# Mutating a minibinder against phosphopantetheine adenylyltransferase

The binder covered a mixed surface on phosphopantetheine adenylyltransferase from Nocardioides sp.: a helix face bearing tyrosine and methionine, an exposed stretch of backbone, and polar patches rich in serine. Every structure and effect described here was predicted, and none was measured.

Target sequence: MTRAVCPGSFDPVTNGHLDIVRRAAAIFDELVVATGTNVSKSRLFDPEERLEMLREVCADLPNVTVMGFTGLIVDFCRDIDAQAIVKGLRGGNDYEYELPMAQMNAHLTGVETVFLTTHASWGYVSSSLVKEVASLGGDVSALVPPAVHGRLQARLAAG

Starting binder, 88 residues: MEEFFEKLGKKIEDIEAYKVKYGDDRTSYVFKFKDDTDYLLLGLEDEDGDIFLYMRVRITPETKEEVLSEFGIDSDKMIPIDIKELLN

Here is the predicted structure of the unmutated complex.
Amino acid sequence: MTRAVCPGSFDPVTNGHLDIVRRAAAIFDELVVATGTNVSKSRLFDPEERLEMLREVCADLPNVTVMGFTGLIVDFCRDIDAQAIVKGLRGGNDYEYELPMAQMNAHLTGVETVFLTTHASWGYVSSSLVKEVASLGGDVSALVPPAVHGRLQARLAAG
Amino acid sequence: MEEFFEKLGKKIEDIEAYKVKYGDDRTSYVFKFKDDTDYLLLGLEDEDGDIFLYMRVRITPETKEEVLSEFGIDSDKMIPIDIKELLN
């Protein structure tokens, strides 16, 4: 039985995130999509909203569970008996940024990090880009799942 | 994050926080504890500004720089920050 964790803010989840989740779910026996509940200075969606969106867009994936967590990611992995962290890579800067932590996580805890390359179709997509373009009135419907697009439109209209 | 530090028995006033920027996109964070100098807590910022806390790392005054270097963190580039800026 192999279990992996796919962590992220998912504020909101994008088609790029979902692509990685679907591909990881095909590789591991179980996948936990985990949104951190450590709050930074500015969020578009609160943690419960992010969990709801993730559950909706992952509903057709029977081996995916959505969870929130706080604290150390490696402790979360141990608490749920996960052997790997899955990260998507959009470019070389992502790899150089993540590599030292991945190496030391494996050395100190035994939790491996698995990198999946982002499909070229989604290489430019990020939650930050989606939020920026949508806030300026741009059409992001092709970049996010339909359920997410509806929530994004509603949040921006409510202001 | 406040709740996490409380569970560790740490008061916010006893936490020294630092940031280290990597190019334009990403920030690492280092947390030192005034009442427990044997450890650093390391975190990475994601694209949306959430800080994922990765691990506690044991240090000594003699090993601190070598340990940080193994995580790709240049101690000379660590910028002190007010931890309250992270705790909305």

Each design was built on the best one so far, the template, and compared with it. Residues belong to the binder unless marked as the target's.

## 1. R26M+E45Y

R26M+E45Y ranked far lower, with no reliable binding pose. In the template, R26 on strand 2 paired with target D94 and lay against target Y97, to which the backbone of E45 also hydrogen-bonded. Methionine cannot keep that salt bridge, though the bulky new tyrosine may have contributed too.

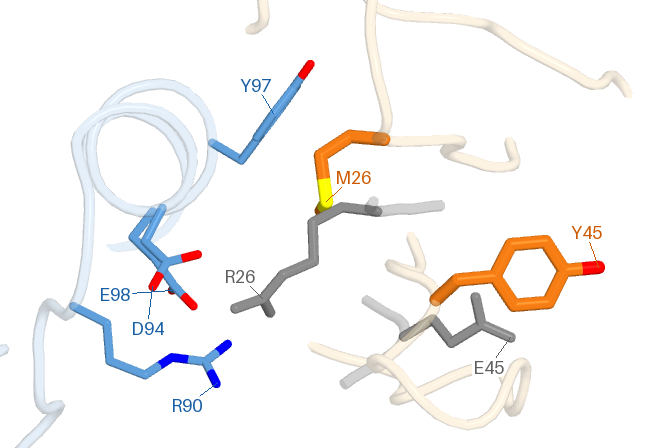
R26M+E45Y near target R90, D94, Y97 and E98, with old side chains gray, new ones orange and target residues blue. The close-ups each come from a single predicted structure, whose polar contacts are dashed; the text counts only contacts that most of the models share.

## 2. T27S+V67I

T27S+V67I came out ahead in the prediction and became the template. S27 kept the backbone hydrogen bond to target Y97, while position 67 on helix 2 still had no lasting target contact. Elsewhere, Y54 gained packing and a backbone hydrogen bond with target V74, and D48 bonded to target H17. The benefit may have been indirect, and neither mutation could be credited alone.

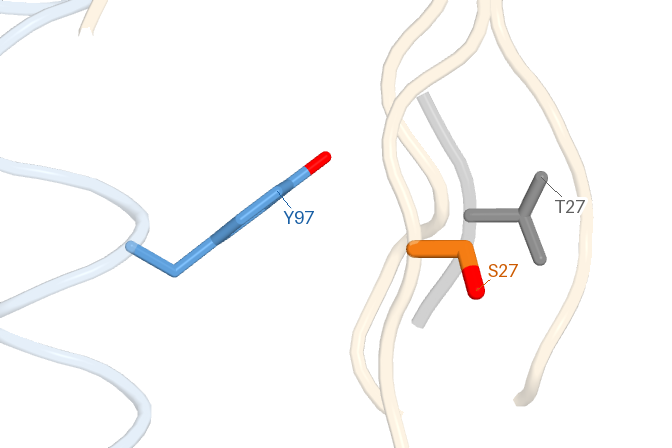
T27S beside target Y97.

## 3. F71E

F71E fell far behind, and the complex could not be modelled with confidence. F71 on helix 2 had rested on target M101, M104 and L108. A carboxylate is costly to bury against such a hydrophobic patch, which probably explains the result.

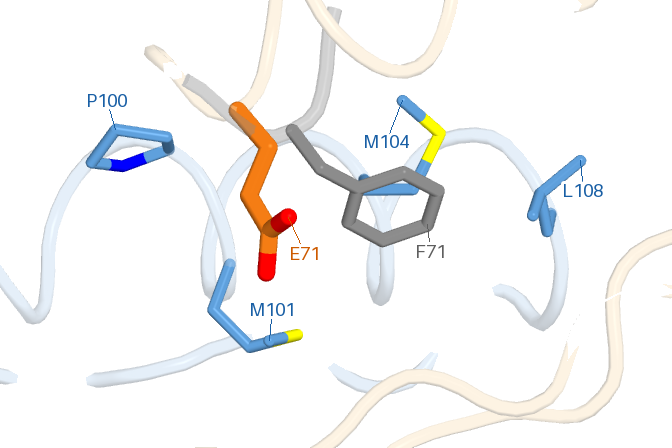
F71E facing target P100, M101, M104 and L108.

## 4. M55N

M55N ranked far higher and was carried forward. On strand 4, methionine had packed against target V74 and L108. Asparagine kept the V74 contact and added a hydrogen bond to target N105, suggesting that a short amide suits this partly polar spot. D48 also traded its bond to target H17 for bonds to target S128.

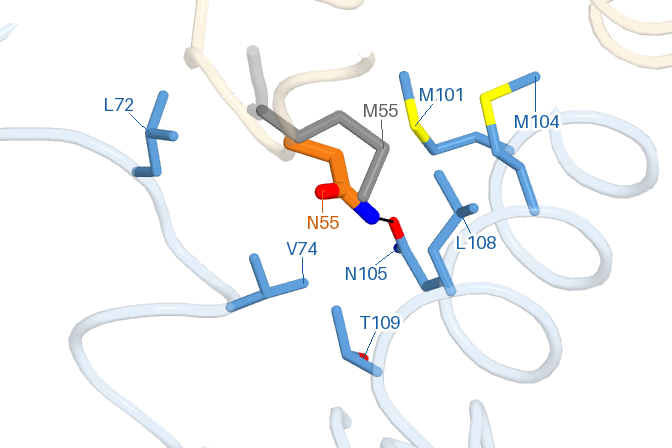
M55N among target V74, N105, L108 and their neighbors.

## 5. E3L+L44V+N55G

The prediction put E3L+L44V+N55G far behind. Glycine lost the hydrogen bond to target N105 and only grazed target L72 and V74. V44 still touched target Y97 and M101, and position 3 stayed off the interface. Losing the amide was a plausible cause, but the other mutations were not ruled out.

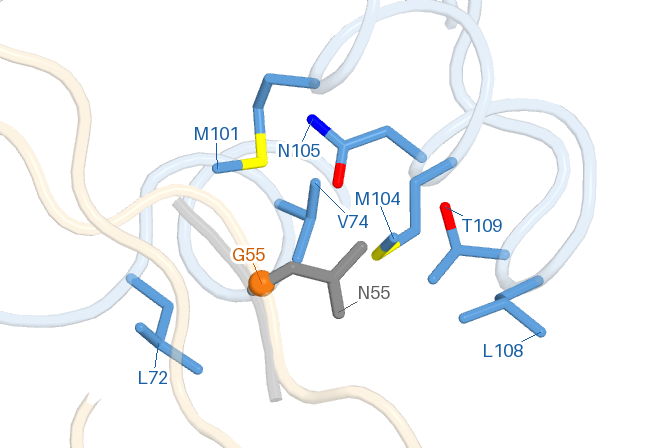
N55G near target L72, V74 and N105.

## 6. D48K+L53I

D48K+L53I ranked far lower and yielded no dependable pose. The loop residue D48 had hydrogen-bonded to target S126, S127 and S128, including backbone atoms. Lysine cannot accept hydrogen bonds as a carboxylate does. L53 had packed on target L72 and paired its backbone with target I73, so its replacement may also have mattered.

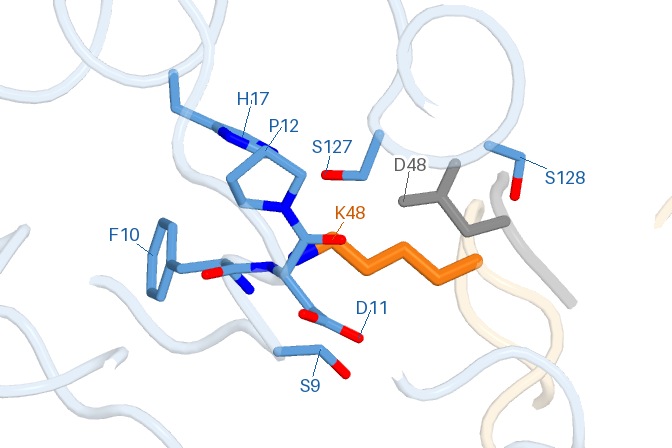
D48K, laid onto the template's pose, near target H17, S127 and S128.

## 7. M1F+N88Q

M1F+N88Q came out behind. At the N-terminus, phenylalanine touched target V39 as methionine had. At the C-terminus, a glancing contact shifted from target K41 to target S40. These small differences did not explain the drop.

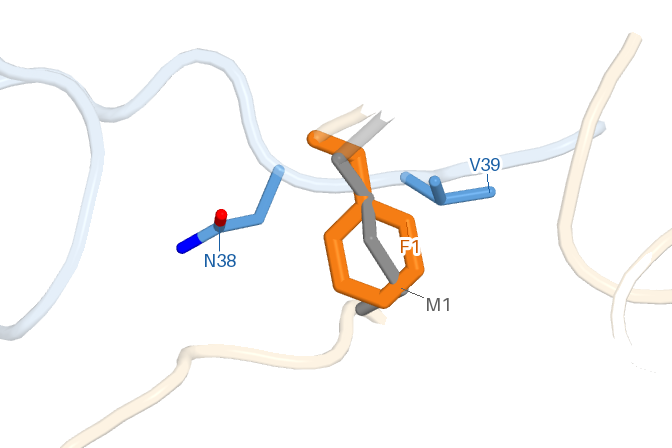
M1F beside target N38 and V39.

## 8. I67R

I67R left the ranking about unchanged and was not kept. The long arginine reached target H107, making packing and a hydrogen bond that isoleucine had lacked. An exposed hydrogen bond competes with water, which may be why it added so little.

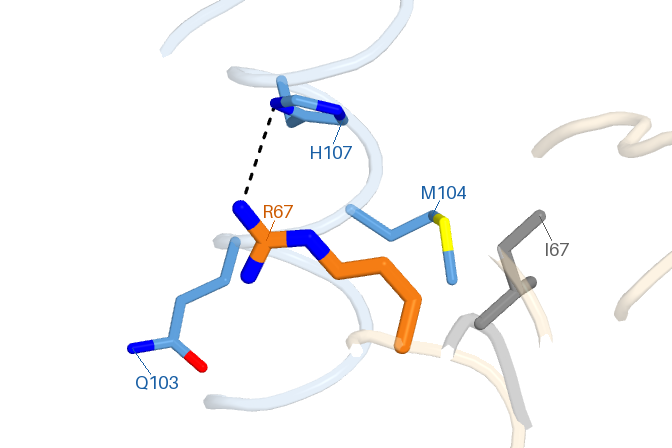
I67R near target Q103, M104 and H107.

## 9. Y22M+S27A

Y22M+S27A came out roughly level, so the template stayed. M22 on strand 1 kept the contact with target Y97 and exchanged target E96 for P100. A27 no longer made the backbone bond to target Y97. Neither the ring at 22 nor that bond appeared essential.

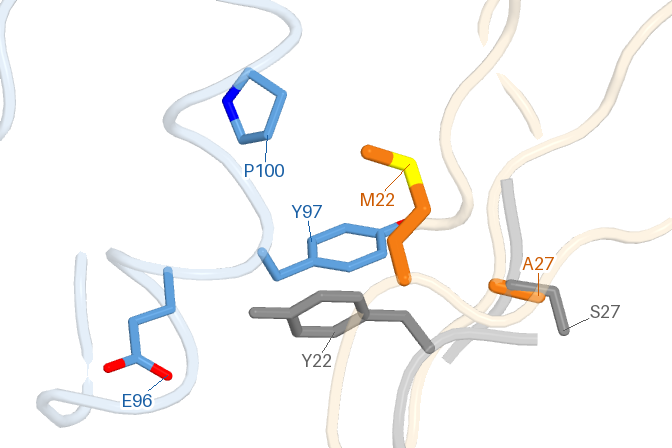
Y22M+S27A around target E96, Y97 and P100.

## 10. F52V+L86Y

F52V+L86Y ranked about the same and was set aside. F52 had spanned target G8, S9, N38, F69 and I73, of which the smaller valine reached only I73. Y86 on helix 3 kept its contact with target V39, adding packing on target K41 and a backbone bond with target S40. Gains at one site may have offset losses at the other.

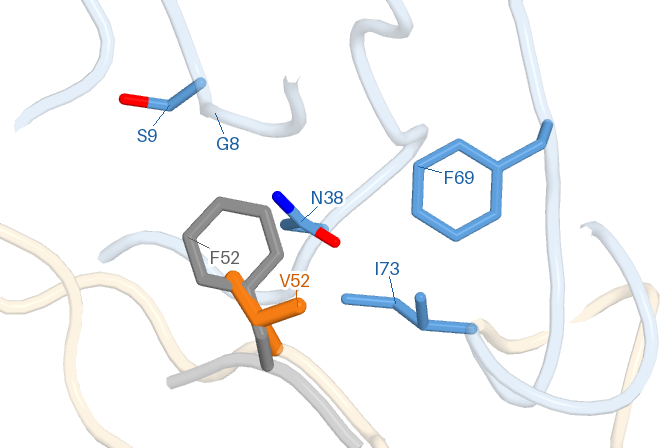
F52V near target G8, S9, N38, F69 and I73.

## 11. E85P

With E85P the ranking hardly moved, and the template stood. The backbone hydrogen bond from position 85 to target K41 disappeared, and proline merely brushed target V39. This end of helix 3 seemed to contribute little.

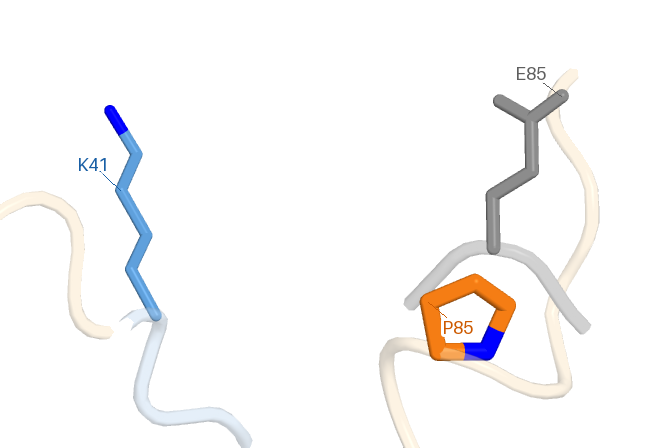
E85P beside target K41.

## 12. R56Y

R56Y came out far behind in the prediction. R56 on strand 4 had packed against target L72 and formed a salt bridge with target D75, despite the nearby positive charge of target R78. Tyrosine lost the bridge and scarcely touched L72, while F52 lost contact with target S9 and I73. The rigid ring may have unsettled the strand's fit.

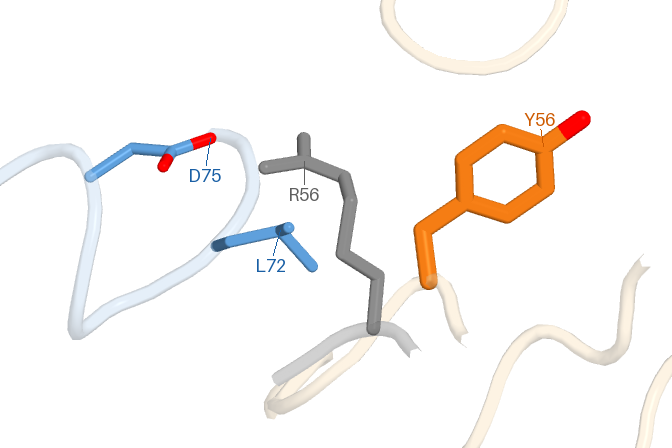
R56Y near target L72 and D75.

## 13. L44I

L44I ranked lower. Both side chains, on strand 3, packed against target Y97 and M101, so the contacts offered no clear explanation. Isoleucine branches closer to the backbone and may have fitted this surface less well.

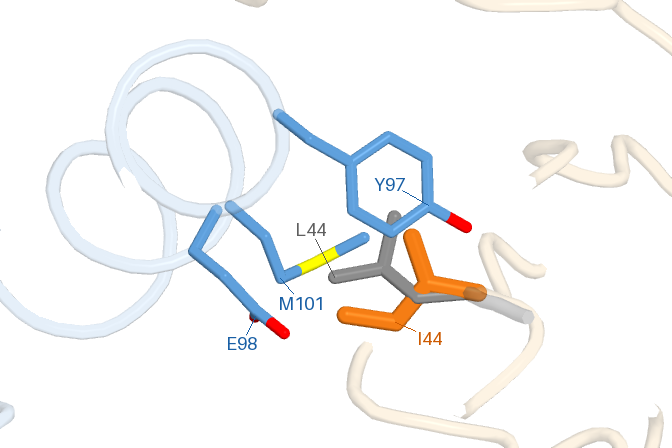
L44I facing target Y97, E98 and M101.

## 14. F4Y+L41V

F4Y+L41V ranked higher and became the template. Y4 on helix 1 lay against target G71 and L72 as phenylalanine had, while the shorter V41 drew back from target L72. N55 lost its packing on target V74, and R56 lost both its packing and its salt bridge. The contacts did not account for the gain, but suggested that this bridge was dispensable.

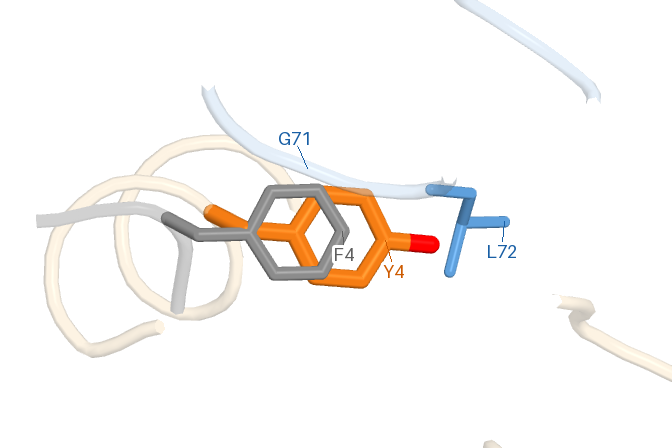
F4Y against target G71 and L72.

## 15. E6K

E6K finished about even with the template and was dropped. Neither side chain had a steady target contact, which may be why reversing the charge on helix 1 was tolerated.

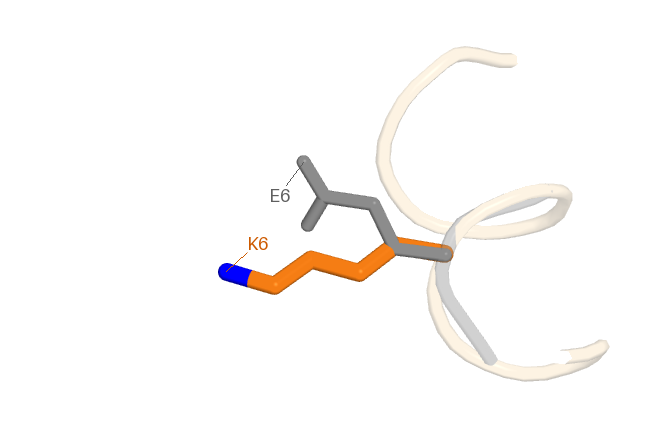
E6K, with no target residue close enough to draw.

## 16. D24E+Y54Q+R56M

D24E+Y54Q+R56M made no real difference and was not adopted. Q54 kept the backbone bond with target V74 and the packing on target M101, but lost tyrosine's contacts with target I73 and K87. M56 skimmed target L72, as arginine did in this template, and position 24 stayed clear of the target.

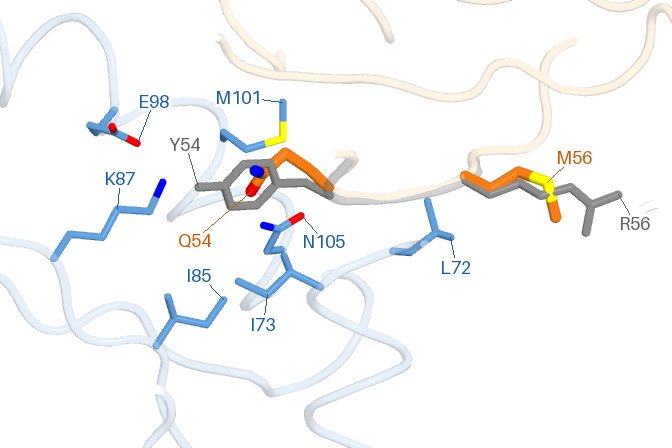
Y54Q+R56M near target L72, I73, K87 and M101.

## 17. E45T+Y54Q+I59V

E45T+Y54Q+I59V came out ahead and took over as the template. T45 kept the backbone bond to target Y97, Q54 behaved as in design 16, and V59 stayed off the interface. D25 replaced E47 in a salt bridge with target R90. L42 packed on target M101 and N55 regained target V74, but both also happened in design 16 without benefit. Threonine's preference for strands may have helped, although no mutation was isolated.

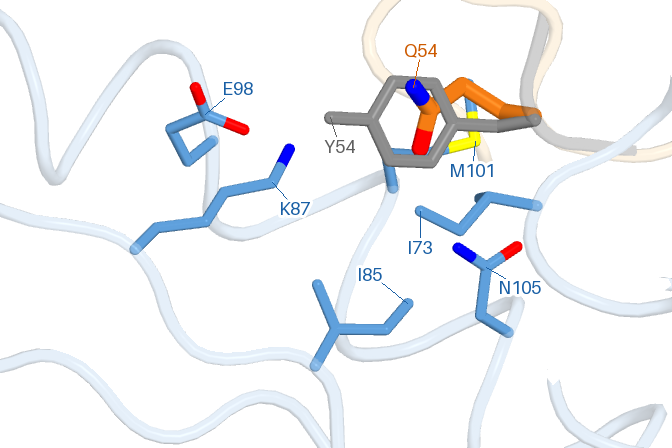
Y54Q among target I73, K87, M101 and their neighbors.

## 18. L44R+E47K+F52I

L44R+E47K+F52I ranked lower. R44 kept the packing on target Y97 and M101 and added a bond to the Y97 backbone, but brought a charge to a hydrophobic site. K47 lay against target R90, which is also positive. I52 touched target P7 and I73 instead of G8, S9 and F69, and D48 lost several bonds to target S127 and S128. Any of these could have contributed.

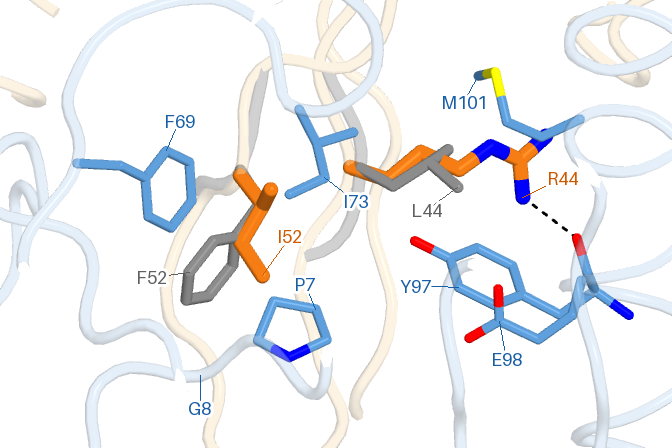
F52I+L44R near target P7, F69, I73, Y97 and M101.

## What the predictions favor

Design 17 was the best overall, ranking far higher than the start, with a confidently predicted interface. It carried F4Y+T27S+L41V+E45T+Y54Q+M55N+I59V+V67I.

Final binder: MEEYFEKLGKKIEDIEAYKVKYGDDRSSYVFKFKDDTDYLVLGLTDEDGDIFLQNRVRVTPETKEEILSEFGIDSDKMIPIDIKELLN

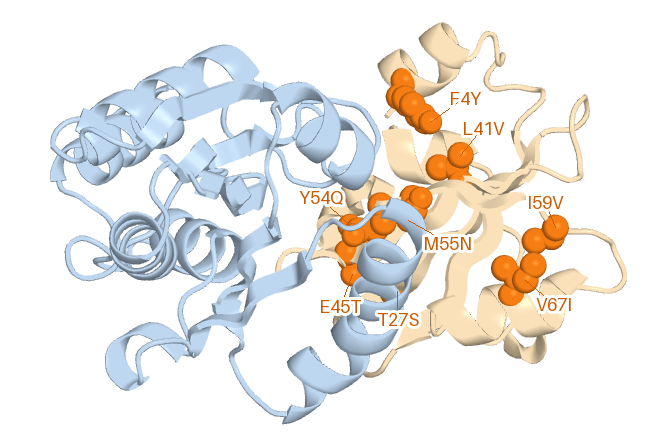
The final complex, with the target pale blue, the binder pale orange and side chains that differ from the start as orange spheres.

The predictions favored a binder that pairs the backbone of positions 53 and 54 with target I73 and V74, and covers target Y97, M101, M104 and L108 with hydrophobic side chains. Single mutations gave the clearest support: phenylalanine over glutamate at 71, leucine over isoleucine at 44, and asparagine over methionine at 55, where the amide reached target N105.

Around this core, the better designs kept D48 at the target's S127 and S128, and R26 against target D94 and Y97, although both were tested only alongside other mutations. An aromatic residue at 4 covered target G71 and L72, while positions 6, 67 and 85 tolerated change.

The predictions argued against a negative charge at 71 and tyrosine at 56 and, less certainly, against glycine at 55 or lysine at 48.